Student: The target is mycothiol acetyltransferase from Halobacteria: MNVREADEGDIEGIRGVARRSWERDSPEILSRETIVETVEEWYGPDRLAFDIGSDDAHVLVASGNDGVIGFAHAVGESGTGTLLRLYVDPEYRDRGVGTRLLEAVCGALADGGCTDVEAMVLEANKPGNAFYRGFGFEPDRESETTIGGDAYDEVVYTLTL

The starting minibinder is: SKYMEEEKKKVLRKQEKLVEEMVELAKKDPNFSYKMARLMWDFKGYVHVAVKNFGDKEAAEGVIEALRKFLENYPQYKDHLQEALEKLEAL

Tutor: Every structure and change in binding here is computed, and none is measured.

Student: What does Asp42→Gln + Gly45→Ile + His48→Tyr do to the binder?

Tutor: It is expected to hurt badly. In the binder's second helix, Asp42 forms a salt bridge with target Arg47, His48 rests against Phe50, and Gly45 grazes both. Neutral glutamine gives up the charge pairing, but the mutant cannot be placed reliably, so the cause is uncertain.

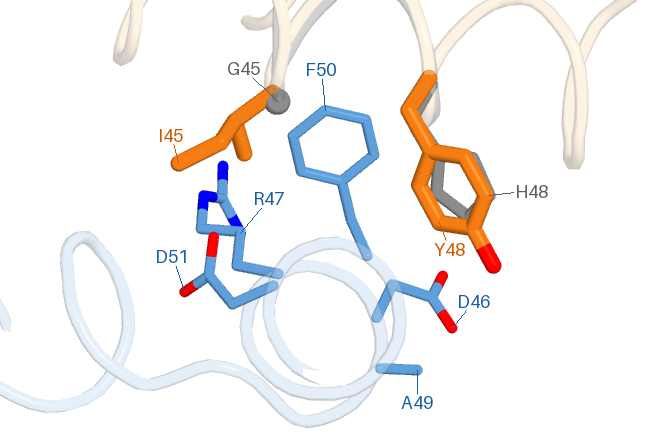
His48→Tyr and Gly45→Ile near target Arg47 and Phe50, with old side chains gray, new ones orange and target residues blue. The close-ups each come from a single predicted structure, whose polar contacts are dashed; the description keeps to bonds found in a majority of the models.

Student: How about Tyr34→Glu + Lys35→His + Ala37→Tyr, earlier in that helix?

Tutor: That is predicted to be deleterious. Originally, Tyr34 touches target Met120, Lys35 hydrogen-bonds to Ser143 and the Glu144 backbone, and Ala37 brushes Thr82. Glutamate may suit the greasy methionine poorly, though no dependable structure emerges.

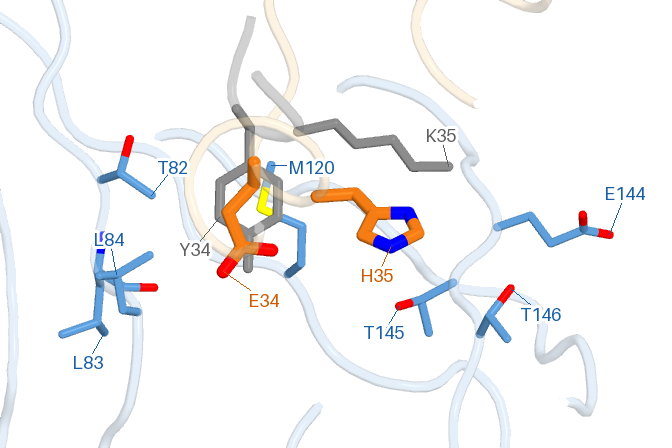
Tyr34→Glu and Lys35→His near target Met120 and Glu144.

Student: And Arg38→Val alone?

Tutor: It is expected to enhance affinity, and becomes the current lead. Both side chains meet target Leu84, but compact, uncharged valine plausibly suits that hydrophobic neighbor better. Binder Tyr34 also gains contact with Ala119 and a hydrogen bond to the Leu83 backbone.

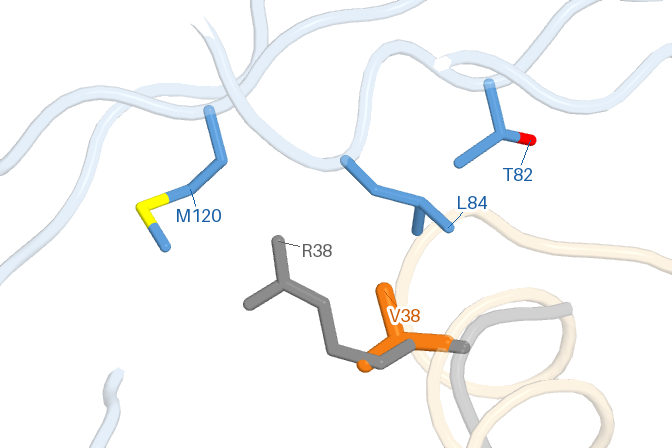
Arg38→Val beside target Thr82, Leu84 and Met120.

Student: What if that lead takes Lys35→Pro + Asp42→Glu + Lys44→Leu?

Tutor: Affinity is expected to fall sharply. The edits disturb Lys35's hydrogen bonds, Asp42's salt bridge and Lys44's contact with target Phe50. Proline can disrupt a helix, but the mutant's placement is too uncertain to assign blame.

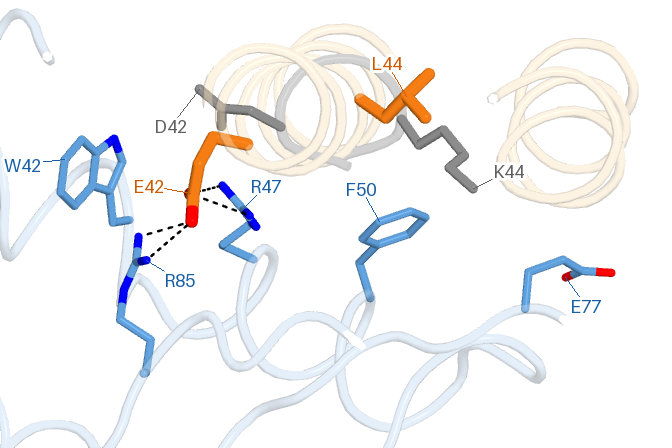
Asp42→Glu and Lys44→Leu near target Arg47 and Phe50.

Student: Tyr34→Thr + Ala37→Pro + Lys44→Arg?

Tutor: This is expected to hurt. Threonine reaches target Met120, Val156 and Arg141, but loses the ring's contacts with Thr82, Glu118 and Ala119, while Pro37 hardly meets Thr82. Arg44 adds a salt bridge to Asp56, yet the binder shifts and its Lys52 loses one to Asp46.

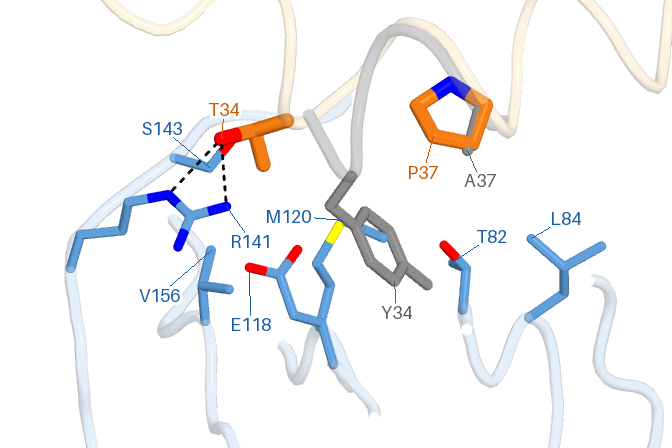
Tyr34→Thr and Ala37→Pro near target Thr82, Met120 and Arg141.

Student: What about Tyr34→Glu + Ala37→Phe + Asp42→Glu?

Tutor: It is predicted to be strongly deleterious. Glu34 abandons the target's strand surface around Met120 for Thr80, and bulky Phe37 trades Thr82 for Asp56 and residues 75–77. Glu42 keeps its charge but loses the Arg47 salt bridge, so charge alone seems insufficient there.

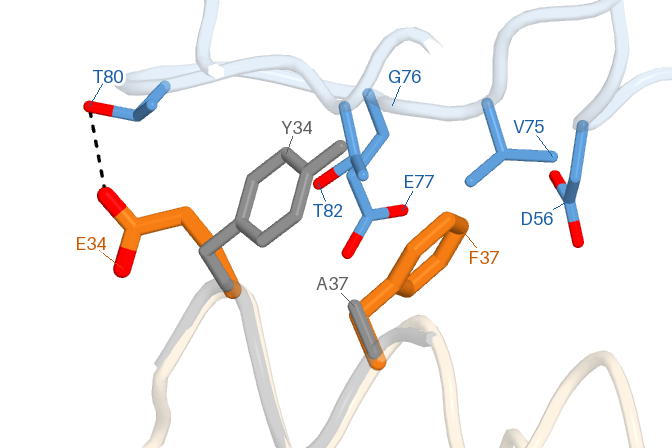
Tyr34→Glu and Ala37→Phe near target Val75, Thr80 and Thr82, with the old binder overlaid on the new pose.

Student: And Val19→Ile + Phe32→Pro + His80→Tyr?

Tutor: Together they are predicted to be neutral, so the lead stays. Position 19, in the first helix, has no lasting target contact either way. The edits at loop position 32 and fourth-helix position 80 both release target Glu77. Those contacts may be dispensable, or offset as binder Ser33 bonds to Glu118 and Lys44 pairs with Asp56.

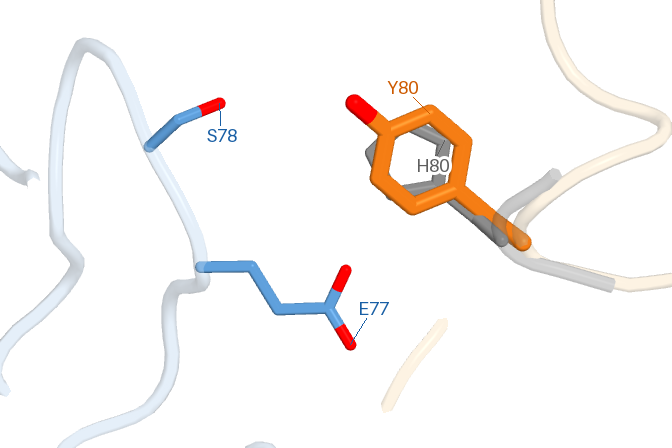
His80→Tyr near target Glu77 and Ser78.

Student: How does Phe32→Arg + Gly45→Phe + Glu83→Lys fare?

Tutor: It is expected to help greatly, and all three edits carry forward in the current lead. Arg32 leaves target Glu77 to form a salt bridge with Glu154 and a hydrogen bond to the Glu144 backbone. Phe45 lies against Arg47 and Phe50, which glycine scarcely reached. Position 83, in the fourth helix, makes no persistent contact before or after. Binder Lys44 gains the Asp56 bridge, while Lys14 loses its bridge to Glu41 and Tyr34 its bond to Leu83. Charge pairing and added hydrophobic contact could both contribute, but neither is isolated.

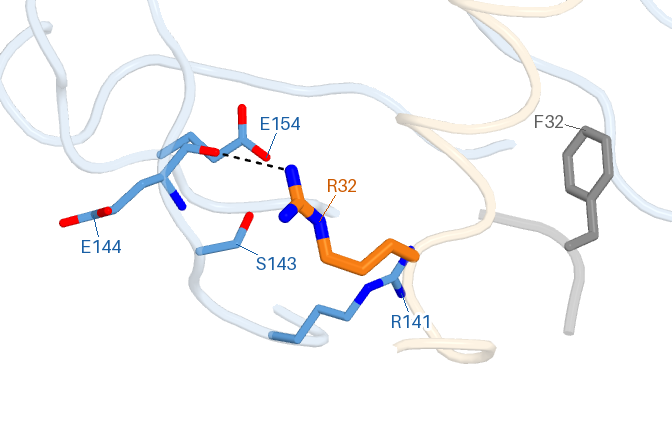
Phe32→Arg near target Glu144 and Glu154, with the old binder overlaid on the new pose.

Student: From there, Ser33→His + Tyr34→Gln + Phe45→Tyr?

Tutor: That is expected to reduce affinity. His33 touches target Glu118 without serine's hydrogen bond, and Gln34 loses Ala119, Val156 and the backbone bond to Glu118. Tyr45 keeps the same partners, so the cost may lie at the helix's start.

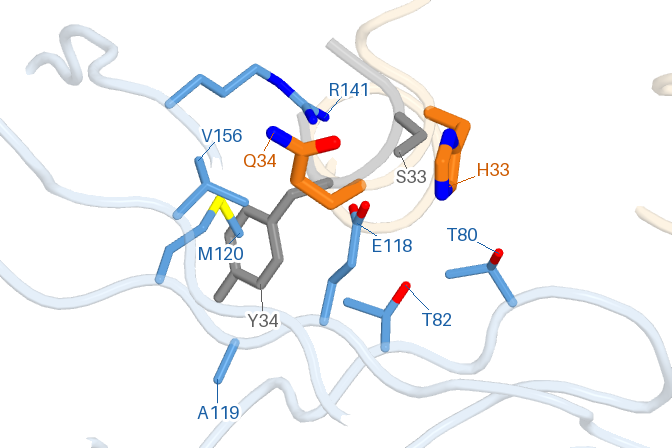
Tyr34→Gln and Ser33→His near target Glu118, Ala119 and Val156.

Student: Arg32→Tyr + Val38→Ala + Phe45→Leu?

Tutor: The set is expected to hurt severely. Uncharged Tyr32 loses both links to target Glu144 and Glu154, merely skimming Arg141 and Ser143. Position 38 only grazes Leu84 with either side chain, and Leu45 still meets Arg47 and Phe50, though its smaller surface could also matter.

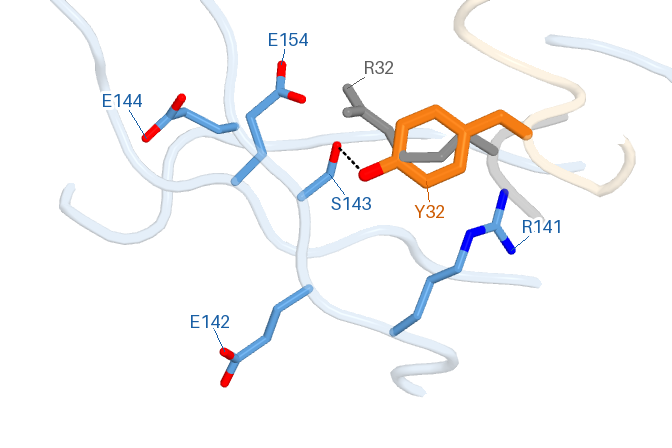
Arg32→Tyr near target Arg141, Ser143 and Glu154.

Student: What does Tyr34→Phe do by itself?

Tutor: It is predicted to be neutral, and the lead keeps tyrosine. Phenylalanine covers the same target residues, Thr82, Glu118, Ala119, Met120 and Val156, and its backbone still bonds to Glu118. The hydroxyl appears unnecessary.

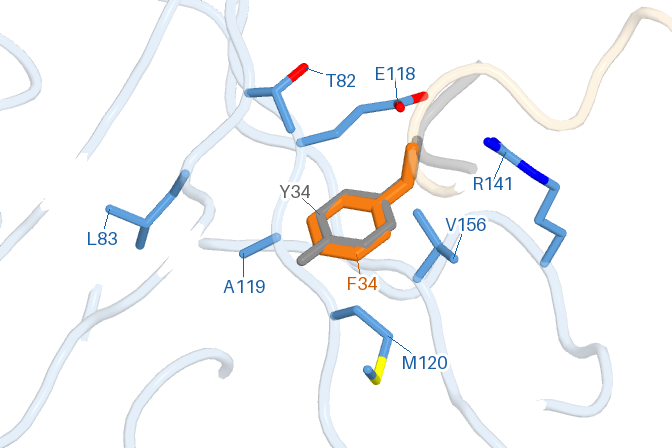
Tyr34→Phe beside target Thr82, Met120 and Val156.

Student: And Lys44→Ala + Phe45→Trp + His48→Phe?

Tutor: A large drop in affinity is expected. Alanine cannot pair with target Asp56, and the binder docks differently: Trp45 moves to Thr38 and Trp42, and Phe48 to Glu37. Both leave Phe50, perhaps because the larger rings fit poorly there.

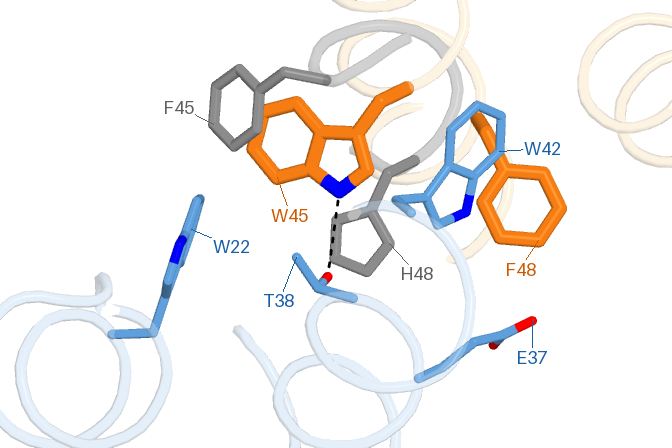
Phe45→Trp and His48→Phe near target Glu37, Thr38 and Trp42, with the old binder overlaid on the new pose.

Student: What about Tyr34→Phe + Lys44→Met + Tyr46→Phe?

Tutor: This mutant is predicted to be deleterious. Phe34 again keeps its contacts and was neutral alone, which points toward the other edits. Met44 loses the salt bridge to target Asp56, although binder Lys83 picks one up, and position 46 loses its faint contact with Arg47.

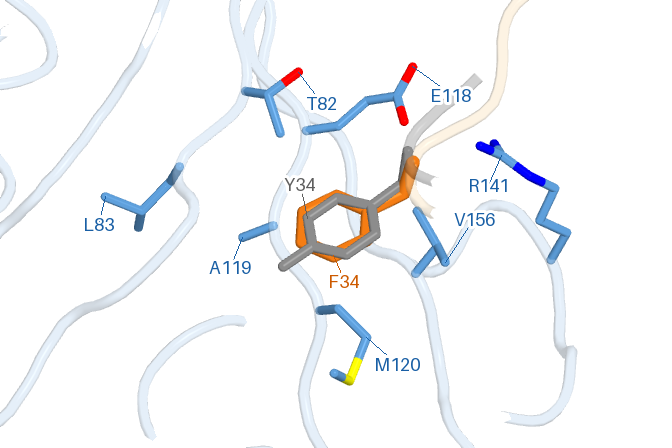
Tyr34→Phe near target Glu118, Ala119 and Met120.

Student: Asn31→His + Arg32→Lys + Phe45→Leu?

Tutor: These are expected to reduce affinity greatly. In the loop, His31 loses the backbone hydrogen bond to target Arg141. Lys32, though positive, holds neither Glu144 nor Glu154, suggesting arginine's reach and branched tip matter. Leu45 retains its partners, but it appears in both mutants that replace Arg32, so it may share the blame.

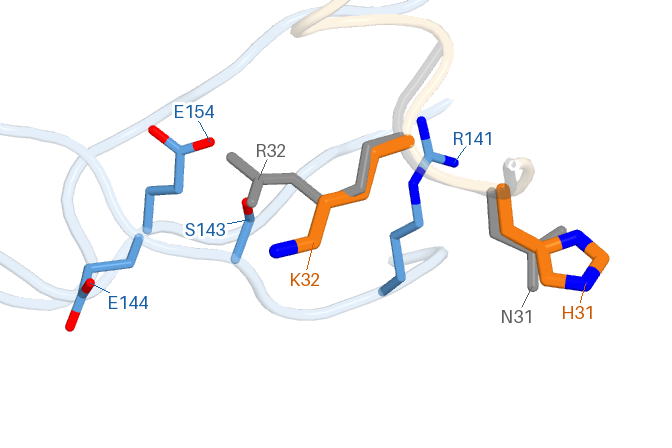
Arg32→Lys and Asn31→His near target Arg141, Glu144 and Glu154.

Student: How about Tyr34→Arg + Ala37→Leu + Phe45→Tyr?

Tutor: It is predicted to be highly deleterious. Arg34 gives up the ring's broad contact for a salt bridge with target Glu154 and a bond to the Met120 backbone. The binder shifts, and its Arg32 pairs with Glu118. Leu37 and Tyr45 keep their partners. New salt bridges apparently cannot make up for the lost fit.

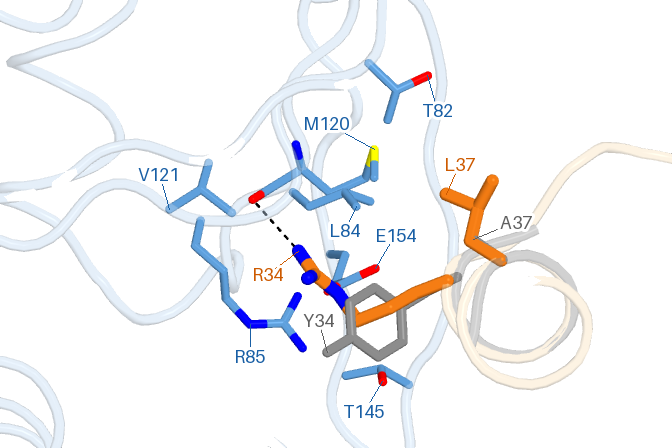
Tyr34→Arg and Ala37→Leu near target Thr82, Met120 and Glu154, with the old binder overlaid on the new pose.

Student: And Asn31→Gln alone?

Tutor: Affinity is expected to stay about the same, so the lead stands. The backbone bond to target Arg141 disappears, while binder Phe45 gains contact with Asp46. That bond seems inessential.

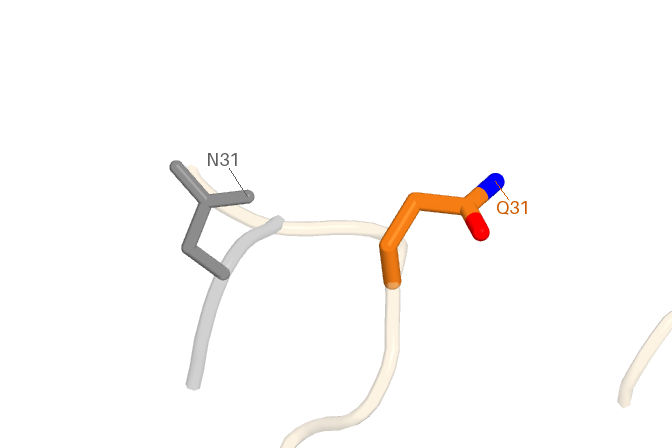
Asn31→Gln, with the old binder overlaid on the new pose and no target residue close enough to draw.

Student: What about Ala37→Val?

Tutor: This is predicted to be neutral and is not kept. Valine meets target Thr82 as alanine does, and binder Phe45 again picks up Asp46. A little extra bulk seems tolerated without reward.

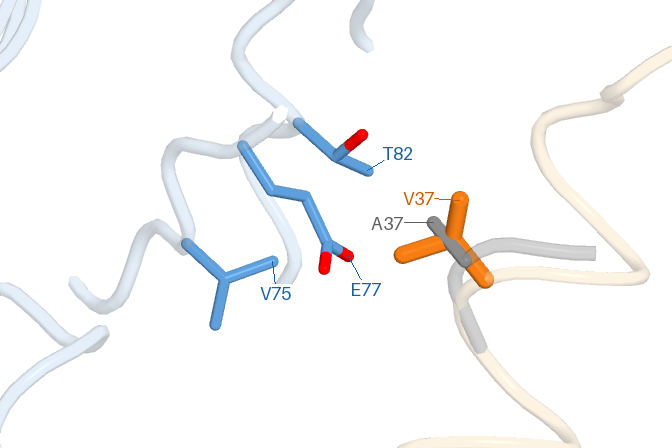
Ala37→Val near target Val75, Glu77 and Thr82.

Student: Which design comes out best overall?

Tutor: The one carrying Phe32→Arg + Arg38→Val + Gly45→Phe + Glu83→Lys. Its interface is confidently modelled, and it is expected to bind far better than the start: SKYMEEEKKKVLRKQEKLVEEMVELAKKDPNRSYKMAVLMWDFKFYVHVAVKNFGDKEAAEGVIEALRKFLENYPQYKDHLQKALEKLEAL

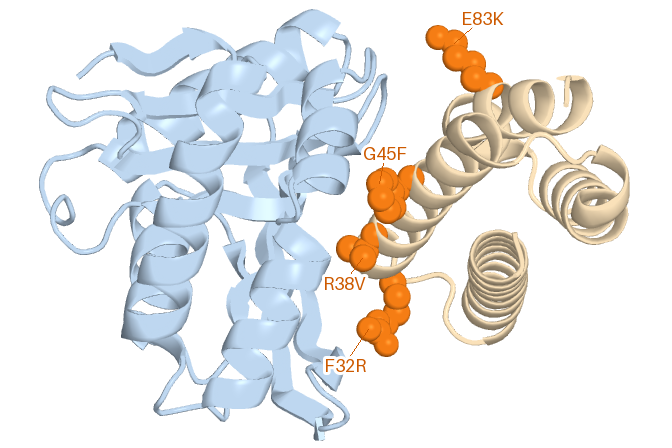
The final complex, with the target pale blue, the binder pale orange and side chains that differ from the start as orange spheres.

Student: So what does this target want from a binder?

Tutor: The predictions favor an interface carried by the second helix and the loop before it. Binder Trp41, never varied, spans target Phe50, His73, Val75 and Leu84 and hydrogen-bonds to Asp51. Position 34 wants a tyrosine or phenylalanine ring over the strands around Met120. Phe45 and His48 cover target Phe50, while small nonpolar side chains suit 37 and, as valine, 38. Around these, the favored polar pairs are binder Arg32 with target Glu154, Ser33 with Glu118, Asp42 with Arg47, and Lys44 with Asp56.

The predictions argue against charged or small polar residues at 34, prolines within that helix, bulky residues at 37, larger rings at 45 and 48, and losing those salt bridges, even through like-charged swaps at 32 or 42. These warnings come from combined edits, so each is an inference.